Designing a minibinder against a Bacteroidota CoA-binding protein

The target is a CoA-binding protein from Bacteroidota, or possibly one domain of it, and the binder is a helical protein of 81 residues.

Target sequence: MKNTLIVGATPNEDRYANKAAKRLVDAGHTIIPFGIKKGIVCGKKIINLWENFQDIHTVTLYVGPGRQKEYIKKIIEIKPERVIFNPGTENPDFKLQLEKAGIAYEESCTLVLLSLNKY

Starting binder: GEEEEIEGETEVEREERELDAFQRVMEMLMYNYGLSFAQASAEVKRVLKEIGGRFSRAASKKEAKRRLRIKWAKIKKALSQ

Folding the sequences together gives this model.
Amino acid sequence: MKNTLIVGATPNEDRYANKAAKRLVDAGHTIIPFGIKKGIVCGKKIINLWENFQDIHTVTLYVGPGRQKEYIKKIIEIKPERVIFNPGTENPDFKLQLEKAGIAYEESCTLVLLSLNKY
Amino acid sequence: GEEEEIEGETEVEREERELDAFQRVMEMLMYNYGLSFAQASAEVKRVLKEIGGRFSRAASKKEAKRRLRIKWAKIKKALSQ
Repeated sequence: MKNTLIVGATPNEDRYANKAAKRLVDAGHTIIPFGIKKGIVCGKKIINLWENFQDIHTVTLYVGPGRQKEYIKKIIEIKPERVIFNPGTENPDFKLQLEKAGIAYEESCTLVLLSLNKY
Repeated sequence: GEEEEIEGETEVEREERELDAFQRVMEMLMYNYGLSFAQASAEVKRVLKEIGGRFSRAASKKEAKRRLRIKWAKIKKALSQ
């Protein structure tokens, strides 16, 4: 079980962030949905104000590099085991800061990792 | 088509929709065709160059994002041959 912070959560079922939340829960992981959208994801209210989230194993990114800027230091401070850059969210500056902090990251697709049982 | 915008769509919603389109192509390449993330990304860039010609010289970020959305559909078709 890997507790997962979803950055860019949305109640819109057509979005990959929403599909990922459902697939993570179906695979037995817990999720914390975070983003600017209001709504419910997998029975949880989307958190709109950053918190000092505890016990986060994985941060999975569903926002582009420009929208990541305000979260970089905040994500490093919660010290996840890894950060996943889903396609289109790759950010060289963020990767460098993660390397300096000793936090693992990968460029991957969360849905593919789940489908291959490699999450 | 090519220039269609969804009426009432916010900038955030447009960015999410465009990100989704790219993720759909990448998911197909990685899962259905067994490509690594790096391989799939390289294939998308290669096909985008062929279709768009001078994509890397696009005059605006808005036009570049629009062309990527259109080319996602063409990339999917081309890779299914």

The target's site includes the basic R15, K37 and R67, the aromatic Y16 and Y62, a loop from P87 to E90, and a helix bearing V112, S115 and L116. The binder lays its first helix across this surface, and its second helix adds F37.

All structures and binding outcomes here are computational predictions and have not been measured. Each candidate adds binder substitutions to the baseline, the best design so far, and they carry forward only if it scores higher.

1. What does F22R/Q23N/F37Y do? F22 rests on target P87 and G88, Q23 hydrogen-bonds to the target P87 backbone, and F37 packs against target P87, E90, E107 and S108. Result: The candidate scores level with the baseline. N23 keeps the backbone bond and Y37 adds a bond to target E90, but R22 only grazes the loop, so gains and losses may cancel.

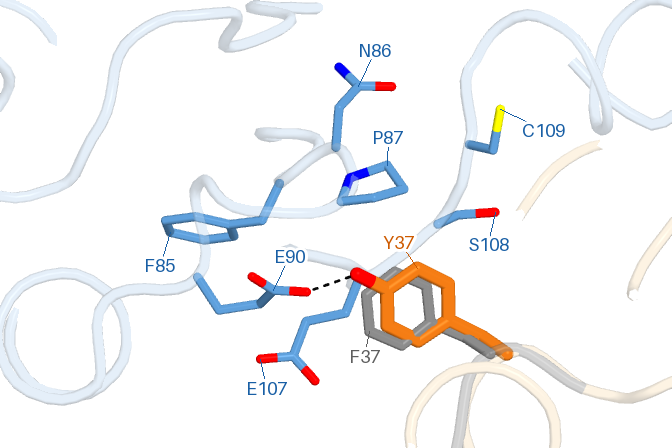
F37Y near target P87 and E90, with the old side chain gray, the new one orange and target residues blue. These views use one predicted model apiece and draw its polar contacts as dashes; only those that persist from model to model count as bonds in the text.

2. How does L19S/R24F/F37H fare? L19 lies on target G88 and T89, R24 on target Y16, and F37 beside target P87. Result: It scores far below the baseline. S19 and F24 make little contact, and H37 bonds to target E90 but leaves P87 and S108. A hydrogen bond apparently cannot make up for so much lost packing.

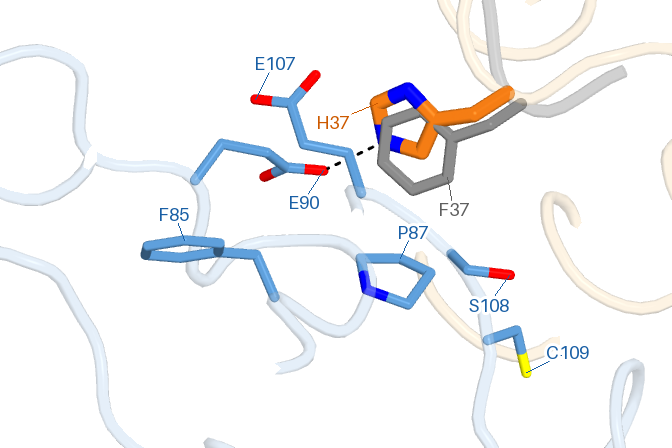
F37H near target P87, E90 and E107.

3. What about E11D/L19I/F37M? E11 brushes target R67, while L19 and F37 flank the target's P87 loop. Result: The calculation strongly disfavors it. D11 loses touch, I19 packs on target Y62, V63 and T89, and M37 moves to target V112 and L113. Binder Q23 also loses its backbone bond, so weaker anchoring around target P87 may be responsible.

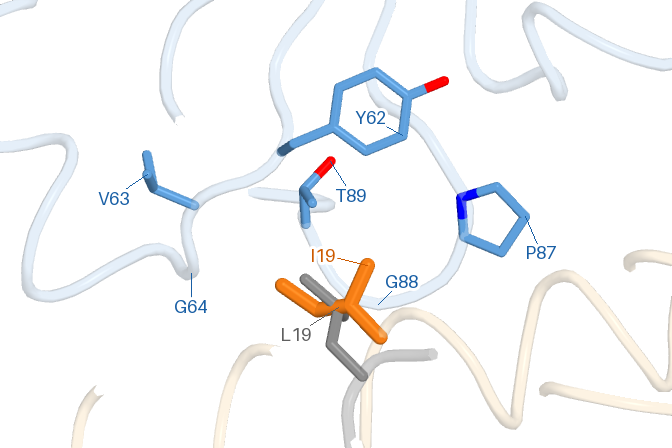
L19I near target Y62, V63 and T89.

4. How does Q23D/M30F/F37M compare? Q23 and F37 both contact target P87, and M30 touches target V112. Result: It is predicted to impair binding. F30 reaches target L116, but M37 drifts off target P87, and D23 has no side-chain donor for that residue's backbone carbonyl. Either loss could matter.

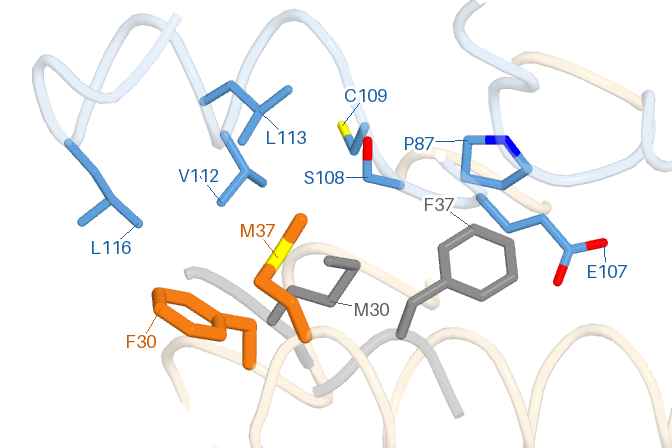
F37M and M30F near target C109, V112 and L116.

5. What happens with Q23N/F37Y/S60K? Q23 and F37 meet target P87, while S60, in the third helix, has no steady target contact. Result: The calculation favors it, making it the new baseline. N23 holds the backbone bond, Y37 bonds to target E90, and binder E15 and E16 gain links to target G64 and R15. These polar contacts may help, but candidate 1 shared both interface substitutions and only tied, and K60 stays clear of the target.

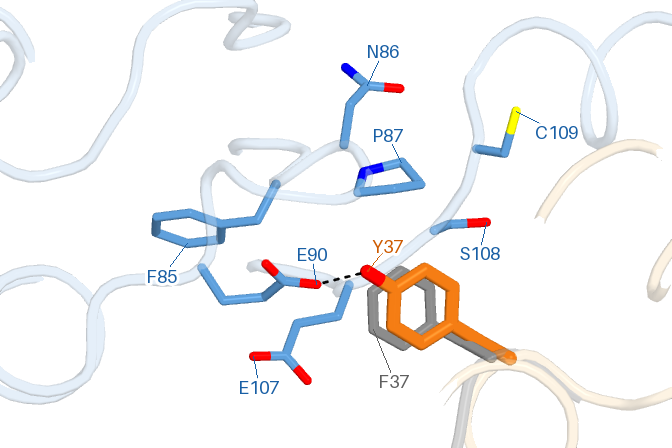
F37Y near target P87, E90 and S108.

6. What does N32E/F55L/L79R bring? None of the old residues steadily touches the target. Result: It scores above the baseline and replaces it. The new residues make no steady contact either, so the interface does not explain the gain.

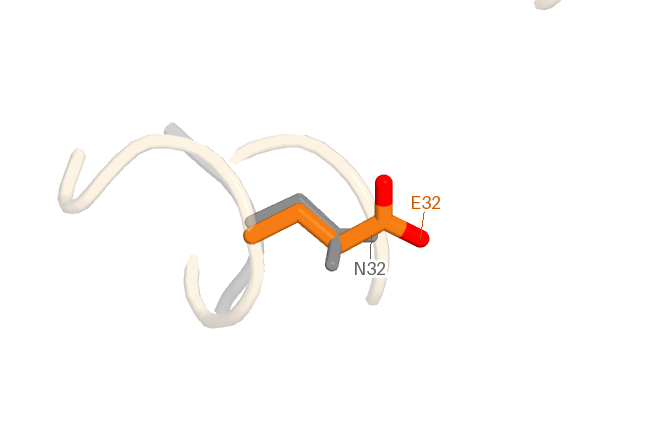
N32E, with no target residue close enough to draw.

7. What follows from L19S/D20Y/Y37K? L19 packs on target V63, G88 and T89, D20 forms a salt bridge with target R15 and bonds to the Y16 backbone, and Y37 lies against target P87. Result: Predicted binding is severely impaired, and the pose shifts. S19 and Y20 lose contact, and K37 of the binder barely reaches target E90. Several anchors probably fail together.

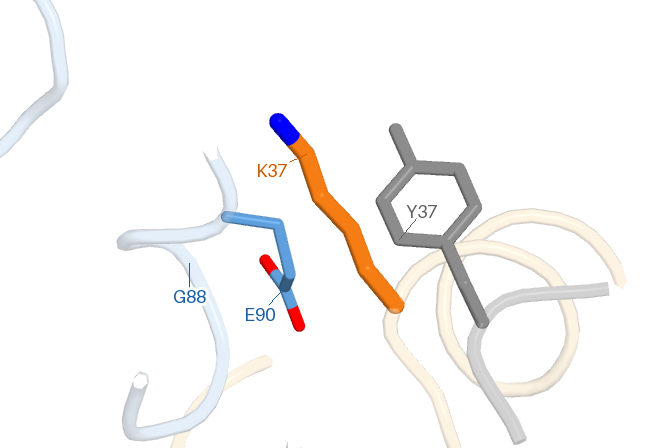
Y37K near target G88 and E90, with the old binder laid onto the new pose.

8. How does L19Y/D20Y/Y37L perform? L19 and Y37 flank the target's P87 loop, and D20 pairs with target R15. Result: It falls far below the baseline. The calculation cannot place the binder reliably, so its contacts are unknown. The tyrosines may crowd the site, and neither supplies aspartate's charge.

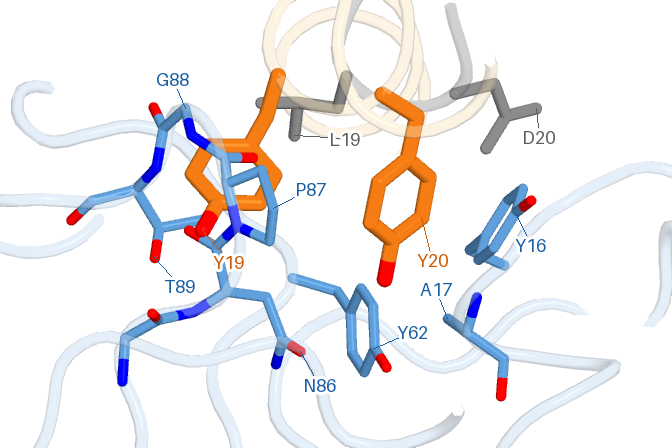
D20Y and L19Y near target Y16, Y62 and T89, with the variant laid onto the earlier pose.

9. What about E4D/F22R/K61D? F22 covers target P87 and G88, while E4 and K61 make no steady contact. Result: It is predicted to improve binding and becomes the baseline. R22 packs on target P87, binder L19 gains target Y62, and binder R24 no longer sits near the like-charged target K19. Subtle repositioning may help, though no single substitution can be credited.

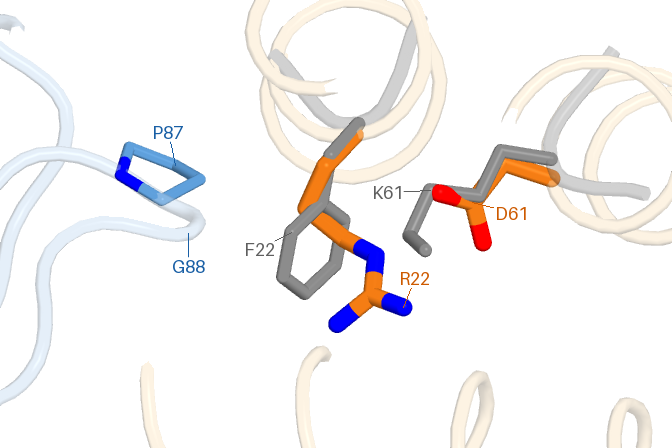
F22R and K61D, with target P87 and G88.

10. What does L19R/D20V/E27D do? L19 sits among target Y62, V63, G88 and T89, D20 pairs with target R15, and E27 bonds to target Y16 while packing on L111 and V112. Result: It is heavily disfavored, with a shifted pose. R19 skims target G88, V20 loses contact, and the shorter D27 only packs on target Y16. Both nonpolar fit and polar anchoring seem to suffer.

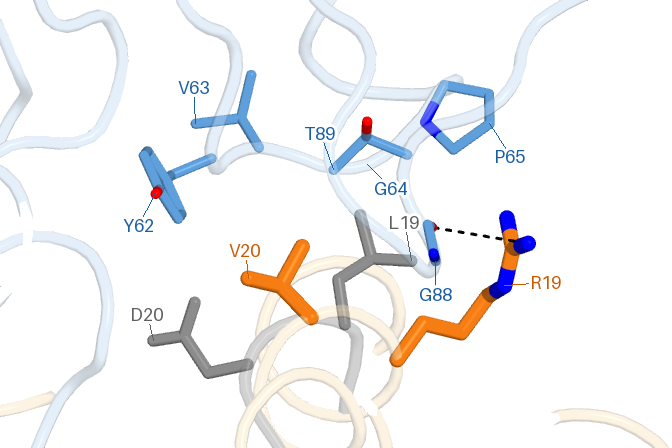
L19R and D20V near target Y62 and T89, with the old binder laid onto the new pose.

11. How does E15L/R22K/Y31P fare? E15 engages target R67 and the G64 backbone, R22 touches target P87, and Y31 covers target S115 and L116. Result: It scores below the baseline. L15 loses contact, K22 stays on the loop, and P31 touches only target V112. Proline, which lacks a backbone NH, may also disturb the binder's helix.

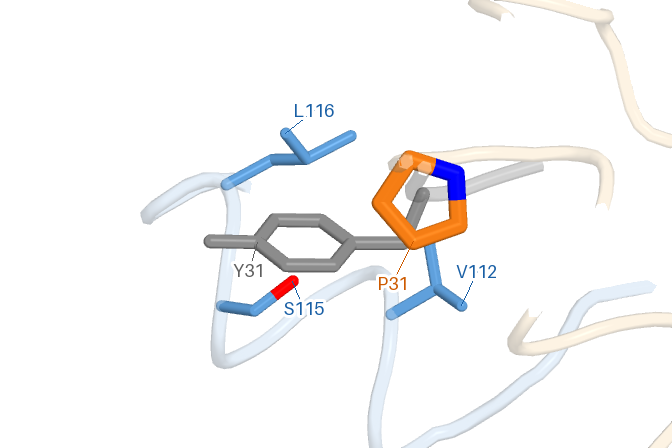
Y31P near target V112, S115 and L116.

12. What happens with V12E/L19S/R22W? V12 packs on target I36 and R67, L19 on the patch around target Y62, and R22 on target P87. Result: A large loss of binding is predicted. E12 gains a salt bridge to target R67 and W22 keeps target P87, but S19 leaves its patch. Serine is probably too small and polar here.

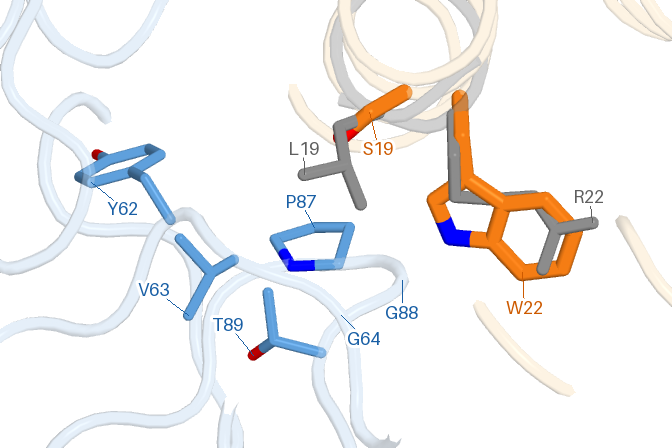
L19S and R22W near target Y62, P87 and T89.

13. How does E15T/E16K/L19Q compare? E15 pairs with target R67, E16 with target R15 and K37, and L19 fills the patch around target Y62. Result: It lands far below the baseline. T15 loses contact, Q19 retains only target G88, and K16 brings positive charge to target R15 and K37. Repulsion likely compounds the poorer packing.

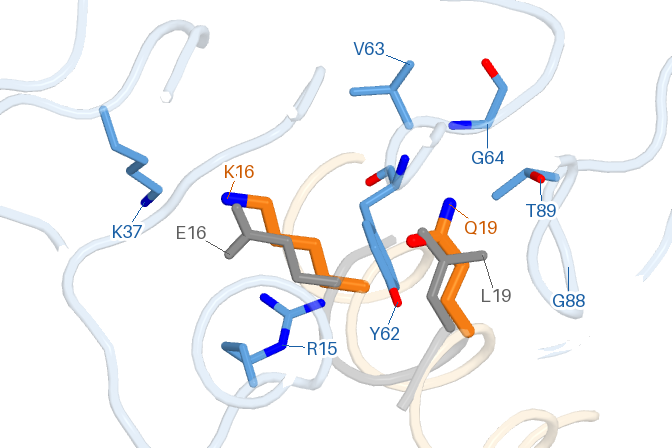
L19Q and E16K near target R15, K37 and G88.

14. What does R17E/E27Q/Y31E bring? R17 brushes target R15, E27 bonds to target Y16, and Y31 covers target S115 and L116. Result: Predicted binding is essentially unchanged, and the baseline stays. E17 remains peripheral and E31 bonds to target S115. Q27 keeps glutamate's contacts, suggesting that reach and hydrogen bonding matter more there than charge.

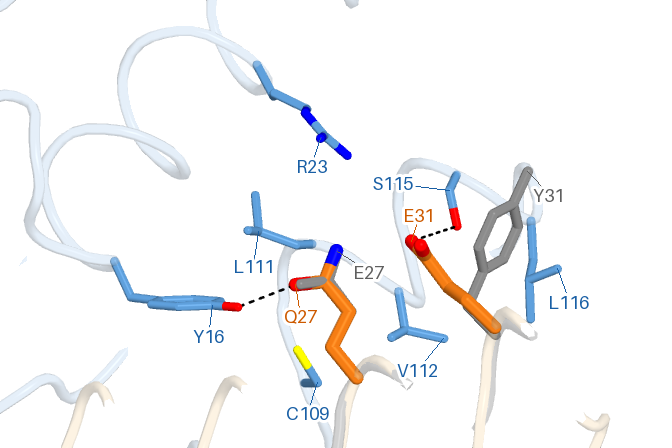
E27Q and Y31E near target Y16, V112 and S115.

15. What follows from E15A/L19I/Y31F? E15 pairs with target R67, L19 packs around target Y62, and Y31 covers target S115 and L116. Result: It roughly ties the baseline. A15 loses contact, while I19 and F31 preserve most of the packing. The E15 salt bridge thus looks dispensable, and the drop in candidate 3 probably owed more to F37M than to L19I.

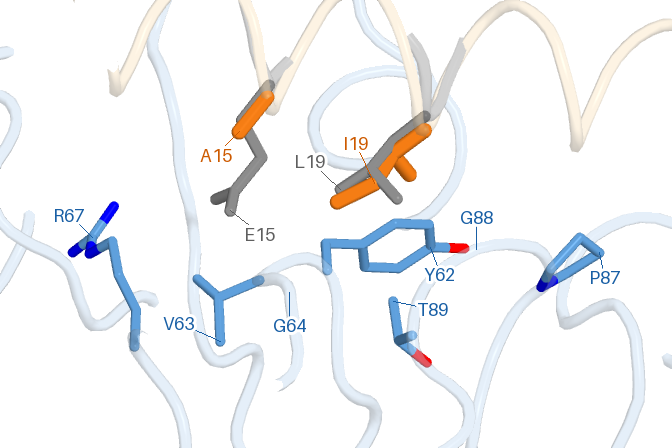
L19I and E15A near target Y62, R67 and T89.

16. How does E15S/E16D/Y37F perform? E15 and E16 pair with the target's basic residues, and Y37 bonds to target E90. Result: The calculation shows no clear preference. S15 bonds to target R67, D16 forms salt bridges with target K37 and R67, and F37 keeps the ring's packing. The ring seems to matter more than its hydroxyl.

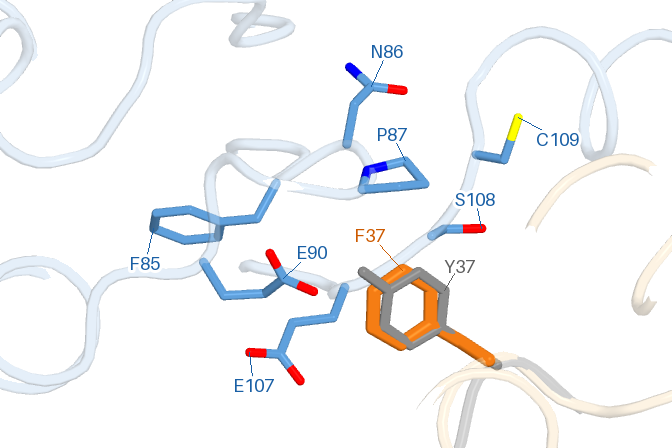
Y37F near target P87, E90 and E107.

17. What about D4E/N23Q/Y37F? D4 has no steady contact, N23 bonds to the target P87 backbone, and Y37 to target E90. Result: It scores about the same as the baseline. E4 stays away, and both hydrogen bonds disappear, but Q23 adds packing on target Y62 and F37 stays seated. Neither bond appears essential.

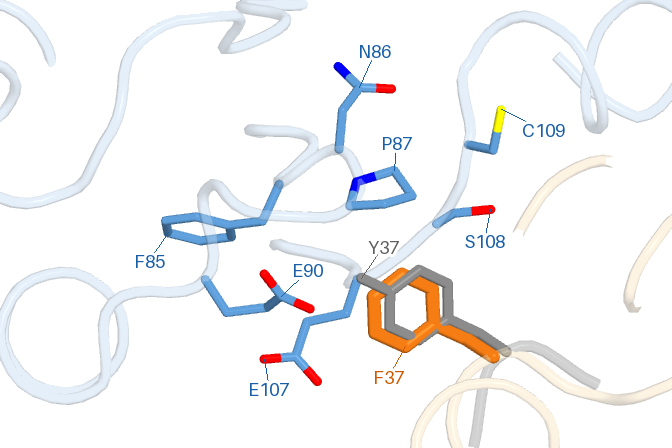
Y37F near target P87, E90 and S108.

The best design is candidate 9, which combines E4D/F22R/Q23N/N32E/F37Y/F55L/S60K/K61D/L79R. It scores far above the start and has a confidently predicted interface, though many of its substitutions lie away from the target.

Final binder: GEEDEIEGETEVEREERELDARNRVMEMLMYEYGLSYAQASAEVKRVLKEIGGRLSRAAKDKEAKRRLRIKWAKIKKARSQ

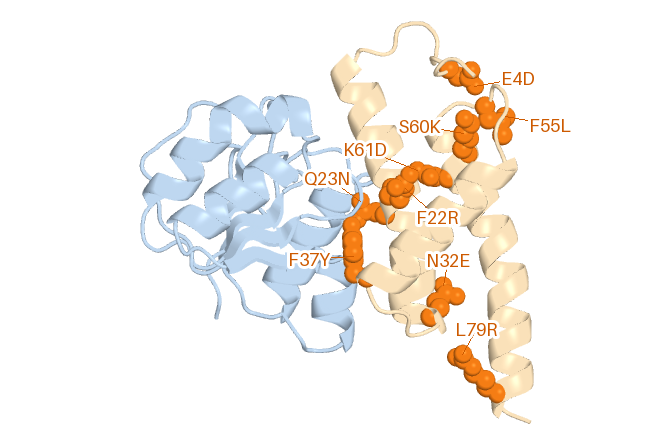
The final complex, with the target pale blue, the binder pale orange and side chains that differ from the start as orange spheres.

What does this target want? Since substitutions came in groups, each preference is an inference. The predictions favor leucine, or possibly isoleucine, at binder position 19 against target Y62, V63 and T89, and phenylalanine or tyrosine at binder position 37 against target P87, E107 and S108. They favor acids at binder positions 16 and 20 facing the basic patch around target R15, although D20 was never changed without L19. An amide at binder position 23 suits target P87, and glutamate or glutamine at 27 reaches target Y16. Binder positions 15, 22 and 31 look more permissive.

The predictions disfavor polar or aromatic residues at binder position 19, positive charge at 16, loss of aspartate at 20, proline at 31, and histidine, methionine, lysine or leucine at 37.